# Nanobody variants against a calcium-mediated lectin domain

Target, from a calcium-mediated lectin domain-containing protein: MAGNNTYVRITGNVAEINFGDEWGSQNLKVKANSRSVQYVRIKVDNEEFEASGSGEGNTIIFDRKLGTPCKKISATFEYQTENGGKLQSKLRSGGPYDIGRYKTLIVVAENGDDADYNDVIFEISGYSKQ

Starting nanobody: EVQLVESGGGLVQPGRSLTLSCAASGFDVDYLIMGWYRQAPGKQRELVALILRDRTDYADSVKGRFTISRDNAKNSIYLQMNSLRPEDTALYYCAKLVYYRVGSVDGGVEYWGQGTQVTVSS

Here is the predicted structure of the unmutated complex.
Amino acid sequence: MAGNNTYVRITGNVAEINFGDEWGSQNLKVKANSRSVQYVRIKVDNEEFEASGSGEGNTIIFDRKLGTPCKKISATFEYQTENGGKLQSKLRSGGPYDIGRYKTLIVVAENGDDADYNDVIFEISGYSKQ
Amino acid sequence: EVQLVESGGGLVQPGRSLTLSCAASGFDVDYLIMGWYRQAPGKQRELVALILRDRTDYADSVKGRFTISRDNAKNSIYLQMNSLRPEDTALYYCAKLVYYRVGSVDGGVEYWGQGTQVTVSS
């Protein structure tokens, strides 16, 4: 039951998160911070969600609390272009981090070139098992 | 400010058609999740149809009879309702969603319209 079993793998605009058994709860939140519409397709174990939105104040476009932690999440990030199409977002991840029993990890996305990686923030947080 | 204004409701005979409209202001409908919900007397509000870009999904009870569409130039969405039945009688709401669970009527609504009444009766 080592904490090193939780990891994030990024392939292009897809983040795959494999959770170790140490998670006792999970809170999933996605925030948009861009004038461009952001699209996130999220698969939580066997359930699939489509989320979309825009805004410059960390607009919440997905928010779910899991009492029974999931084992795997796959998230695909795209953004709206000026011509109405979709392009793949550029991703980075942070974590997993542990502060006592508190656990968190993030996946962040960028449209284009501003390189501040805040156009979408997918935060997974929770507490370790008691 | 965000507003969703529904119109086009009314009294119609069974088997006839009706088109509902929803004009949006304060945001662009073009690439966001938009939907139609309805609430029949004594029942819970239920998702009828949704649209995201080129994807549309419908409740089983209206599939094949109702069509959701979008006109970006008018910043509006529509619900074409054909072969209306008395059980389609309800208050119909336009909604802007932020997410939905694929293949279900479950989703997160951000803004609601005021509603337009559809009554199907002889």

The site lies mostly on the target's β-strands. The binder's CDR3 runs alongside target E48 to S52, making backbone hydrogen bonds through V98, Y100 and V102. CDR1 sits by target V37 and Q80, and CDR2 by target Y39 and E50. Numbering is sequential along each chain, and residues belong to the binder unless marked as the target's.

All structures and changes in binding here are computed predictions, not experimental observations.

## Trial 1: V98Q

V98 rests against target I61 and bonds, backbone to backbone, with target S52. Is V98Q predicted to bind more strongly? No, it appears to bind more weakly, and the start remains the parent sequence. The variant cannot be placed reliably, but a polar amide plausibly suits the neighbouring isoleucine less than valine does.

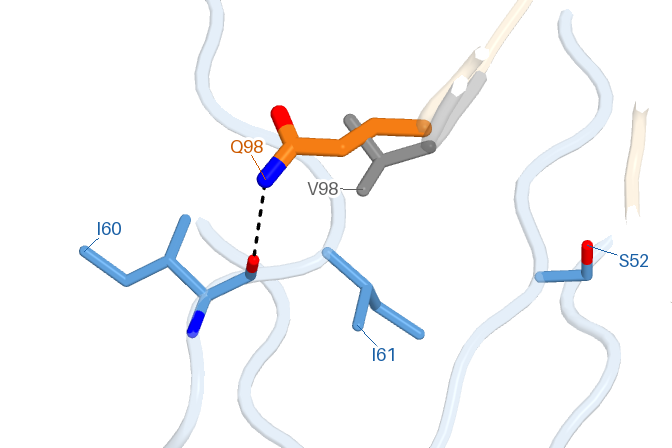
V98Q beside target S52, I60 and I61, with the old side chain gray, the new one orange and target residues blue. In every panel, a dashed line is a polar contact in that particular model; only those that persist from model to model count as bonds in the text.

## Trial 2: Y31F and L52R

Y31 touches target V37, Q80 and G84, while L52 meets target Y39. Does predicted binding drop with Y31F and L52R? No, it holds steady, and neither is kept. F31 retains only target Q80. R52 gains a salt bridge to target E50 as R55 loses its own, so the arginines may simply trade roles.

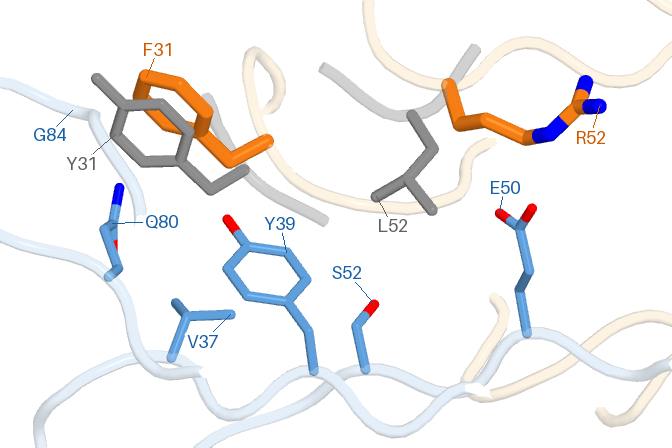
Y31F and L52R with target V37, Y39, E50 and Q80.

## Trial 3: L52F

In CDR2, L52 touches only target Y39. Would L52F be expected to raise or lower binding? Raise it, most likely, and this variant becomes the parent sequence. F52 keeps that contact and also reaches target E50 and S52, suggesting that a broad ring covers the strand surface better.

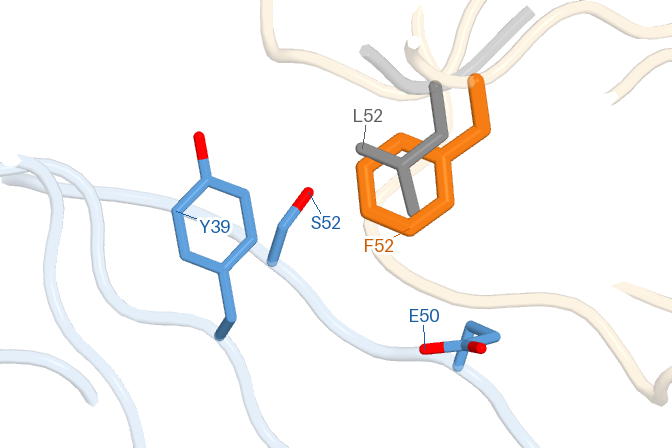
L52F with target Y39, E50 and S52.

## Trial 4: D30S

D30, in CDR1, has no lasting contact with the target. How does D30S change modelled binding? It leaves it about as it is, and the parent sequence stands. Serine makes no stable contact either, so the charge here probably matters little.

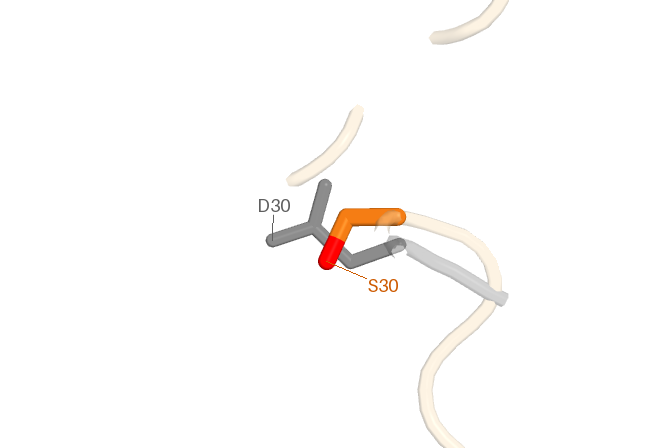
D30S, with no target residue near enough to draw.

## Trial 5: Y99H and Y100T

Y99 lies against target F49, A51 and F62, and Y100 against target E50. Do Y99H and Y100T help, hurt or do nothing? They hurt predicted binding badly and are discarded. No dependable pose emerges. Smaller polar side chains may cover the strands poorly, though the two effects cannot be separated.

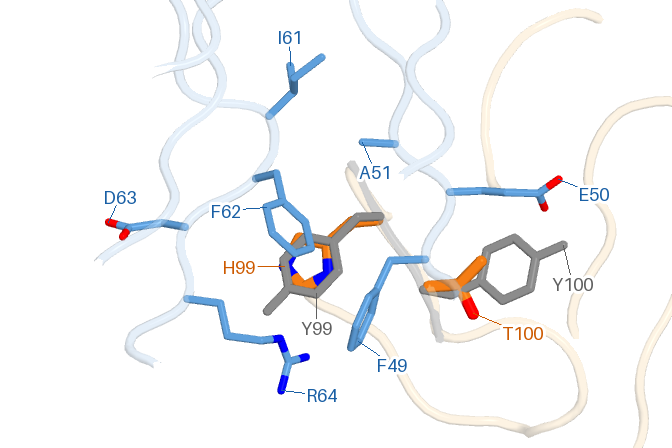
Y99H and Y100T with target F49, E50, A51 and F62.

## Trial 6: F52V and Y99F

F52 spans target Y39, E50 and S52, and Y99 covers the hydrophobic patch around target F49. Do F52V and Y99F do anything to binding at all? Yes, they are predicted to weaken it, so the parent sequence stays. V52 reaches only target Y39, while F99 keeps target A51 and F62 but loses F49. Either loss of packing could be responsible.

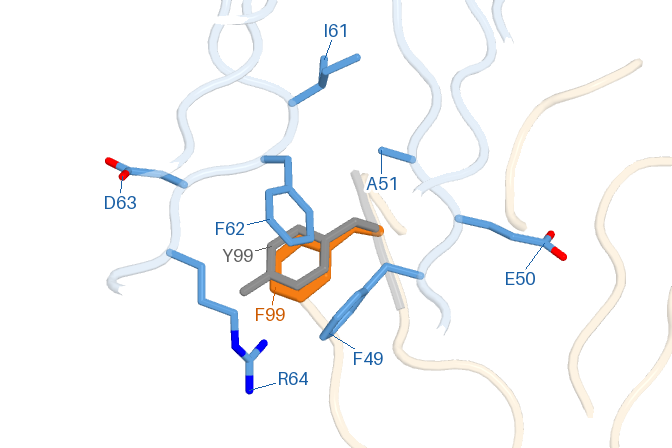
Y99F with target F49, A51 and F62.

## Trial 7: D30S and L32F

In CDR1, D30 makes no regular contact, and L32 touches target V37. Is the variant with D30S and L32F predicted to bind more strongly? Yes, it appears to, and both mutations enter the parent sequence. F32 extends over target V37, S52 and G53, while Y31 exchanges target G84 for V37. Since D30S alone is neutral, the larger ring probably supplies the gain.

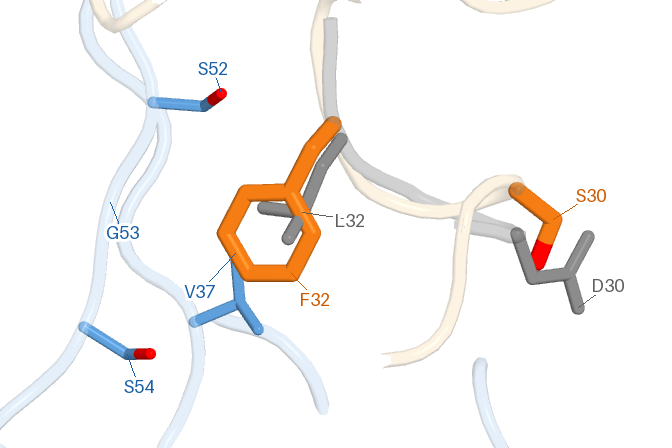
L32F and D30S with target V37, S52 and G53.

## Trial 8: Y31F and F32L

Y31 touches target V37 and Q80, and F32 covers target V37, S52 and G53. Does computed binding fall with Y31F and F32L? Yes, it falls, and both are set aside. L32 holds only target V37, which F31 gives up for target G84. Losing the ring at 32 is a likely cause, though the missing hydroxyl at 31 may contribute.

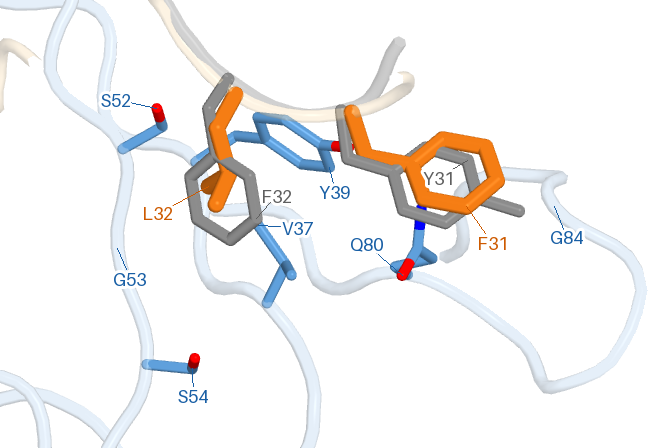
Y31F and F32L with target V37, S52, G53 and Q80.

## Trial 9: Y99Q

Y99 sits on target F49, A51 and F62. Should we expect Y99Q to raise or lower binding? Lower it, most likely by a wide margin, so tyrosine stays. Q99 no longer reaches target F49, and R101 stops packing against target E47. This lone mutation suggests that the hydrophobic patch needs a large ring that a flexible amide cannot replace.

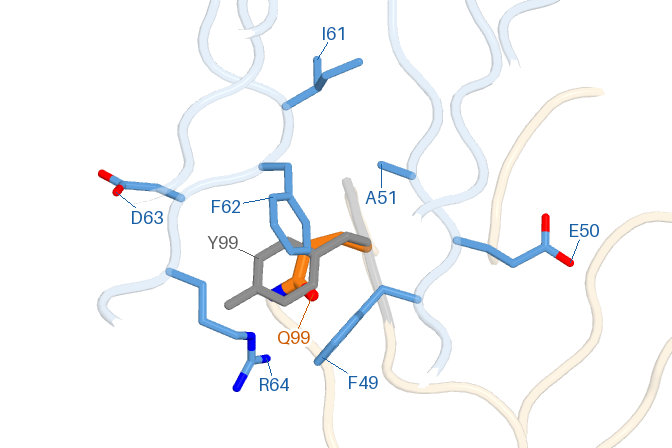
Y99Q with target F49, A51 and F62.

## Trial 10: Y99E and R101S

Y99 and R101 both touch target F49, and R101 forms a salt bridge with target E47. What do Y99E and R101S do to predicted binding? They erode it severely and are not kept. The pose is uncertain, but putting a charge on a hydrophobic patch and removing a salt bridge could each be costly.

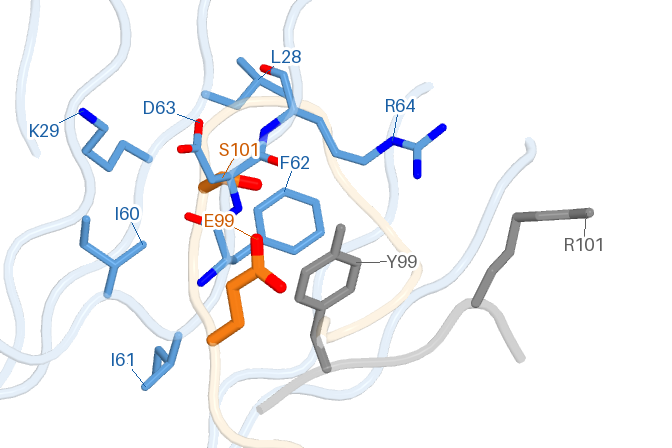
Y99E and R101S laid onto the earlier design's pose, with target I61, F62 and R64.

## Trial 11: Y100M and V102Y

Y100 and V102 pair with the backbone of target E50 and E48, and V102 also touches target F49. Are Y100M and V102Y helpful, harmful or neutral? Very harmful, by prediction, and the parent sequence is unchanged. Without a trustworthy pose, we can only suspect that one or both side chains disturb the strand pairing.

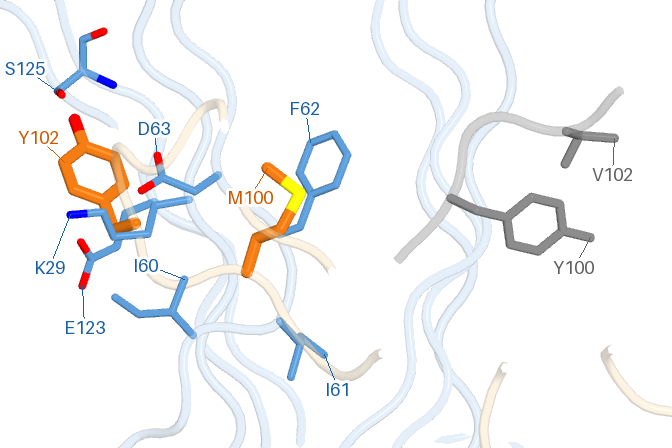
V102Y and Y100M laid onto the earlier design's pose, with target K29, I61 and F62.

## Trial 12: R53W and V98I

R53 lies against target K86, despite their shared positive charge, and V98 against target I61. Do R53W and V98I affect binding? Yes, they weaken it greatly in the model and are dropped. W53 contacts target Y39, Q80 and K86, and I98 contacts target I60, I61 and F62. Yet position 98 loses its backbone bond to target S52, and CDR1 shifts away from target Y39 and Q80. The added packing may come at the price of a poorer overall fit.

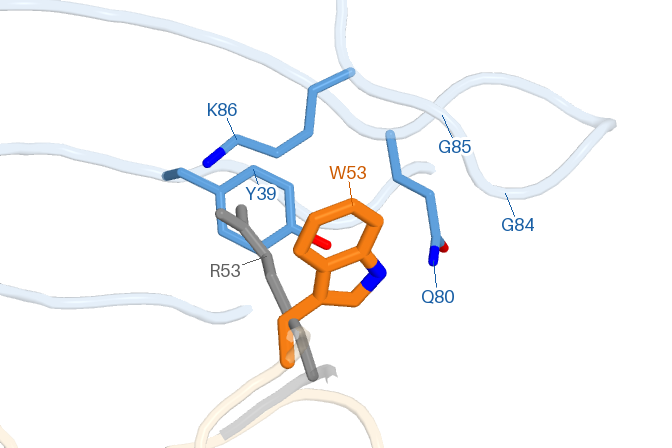
R53W with target Y39, Q80 and K86, the old binder laid onto the new pose.

## Trial 13: R53S and V98L

R53 again starts beside target K86, and V98 bonded to target S52. Are R53S and V98L predicted to strengthen binding? No, it appears weaker, and neither is retained. S53 hydrogen-bonds to target Y39, while L98 spreads over target I60 to D63 but loses the backbone bond. CDR1 shifts much as in trial 12, hinting that extra bulk at 98 displaces the binder.

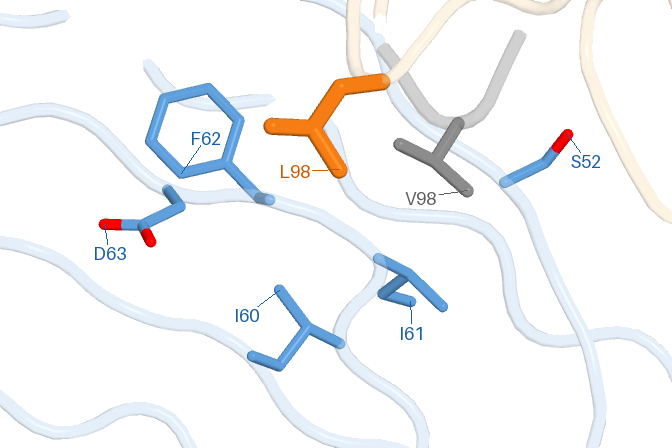
V98L with target S52 and I60 to D63.

## Trial 14: F52I and R53H

F52 now rests on target Y39 and E50, and R53 on target K86. Does predicted binding drop with F52I and R53H? Yes, steeply, so the parent sequence holds. The variant finds no reliable placement. Losing the ring at 52 would fit trials 3 and 6, but histidine may share the blame.

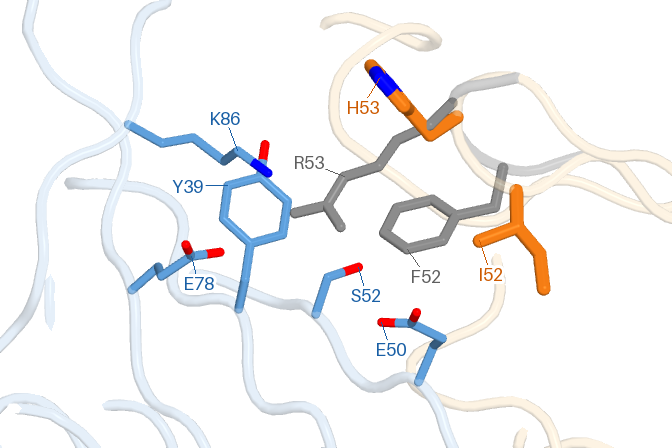
R53H and F52I laid onto the earlier design's pose, with target Y39, E50 and K86.

## Trial 15: F32L and V98L

F32 and V98 both meet target S52, by packing and backbone bonding respectively. Would F32L and V98L be expected to raise or lower binding? Lower it, most likely a great deal, and both are rejected. L32 loses target V37 and G53, and Y31 loses its hydrogen bond to target Y39. L98 keeps valine's contacts this time, so the contacts only partly explain so large a fall.

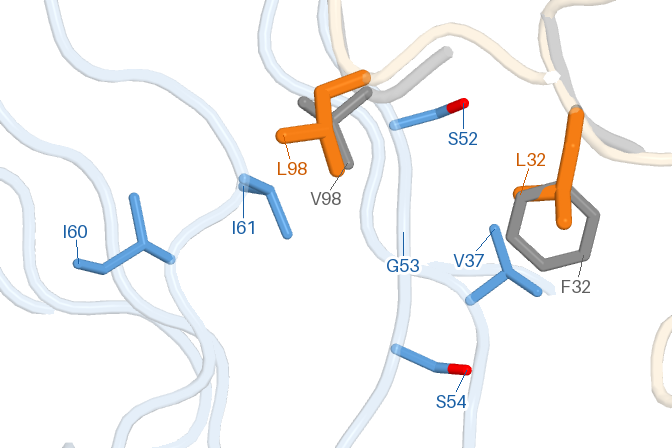
V98L and F32L with target V37, S52, G53 and I61.

## Trial 16: Y100K and D106W

Y100 lies along target E50, and D106 forms a salt bridge with target R64. How do Y100K and D106W change computed binding? They cut it sharply, and the parent sequence stays. No pose is convincing. Tryptophan cannot make that salt bridge, and lysine may replace the ring poorly even beside a glutamate, but neither effect is isolated.

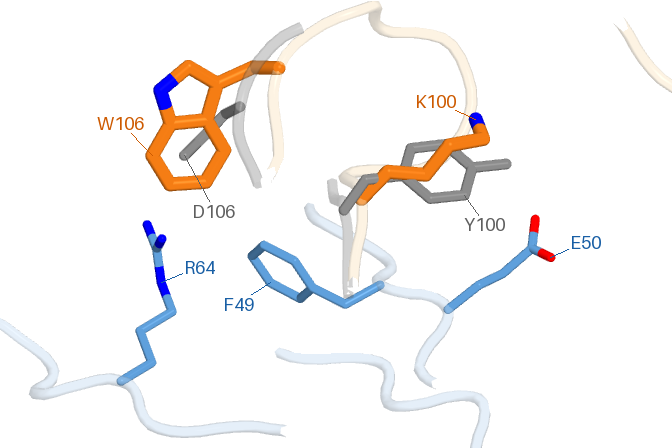
Y100K and D106W with target F49, E50 and R64.

## What the target wants

The best design overall comes from trial 7: EVQLVESGGGLVQPGRSLTLSCAASGFDVSYFIMGWYRQAPGKQRELVALIFRDRTDYADSVKGRFTISRDNAKNSIYLQMNSLRPEDTALYYCAKLVYYRVGSVDGGVEYWGQGTQVTVSS

It carries D30S, L32F and L52F and is predicted to bind far better than the start, with moderate confidence in its interface.

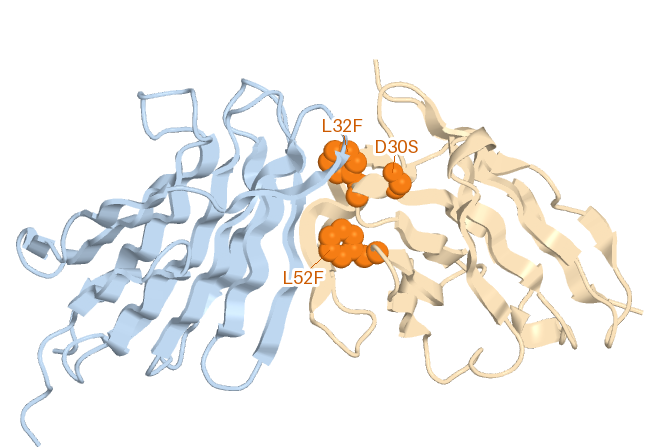
The final complex, with the target pale blue, the binder pale orange and the side chains changed from the start as orange spheres.

The predictions favor a CDR3 paired with the target strand through V98, Y100 and V102. Single mutations give the clearest support for compact, nonpolar valine at 98, tyrosine at 99 over target F49, A51 and F62, and phenylalanine at 52 against target Y39 and E50. Phenylalanine also appears preferred at 32, while position 30 accepts aspartate or serine. R55, R101 and D106 complement target E50, E47 and R64, though their individual worth is untested.

The predictions disfavor glutamine at 98 or 99 and smaller aliphatic residues at 32 or 52. On the less certain evidence of paired mutations, they also argue against enlarging 98 or replacing Y100.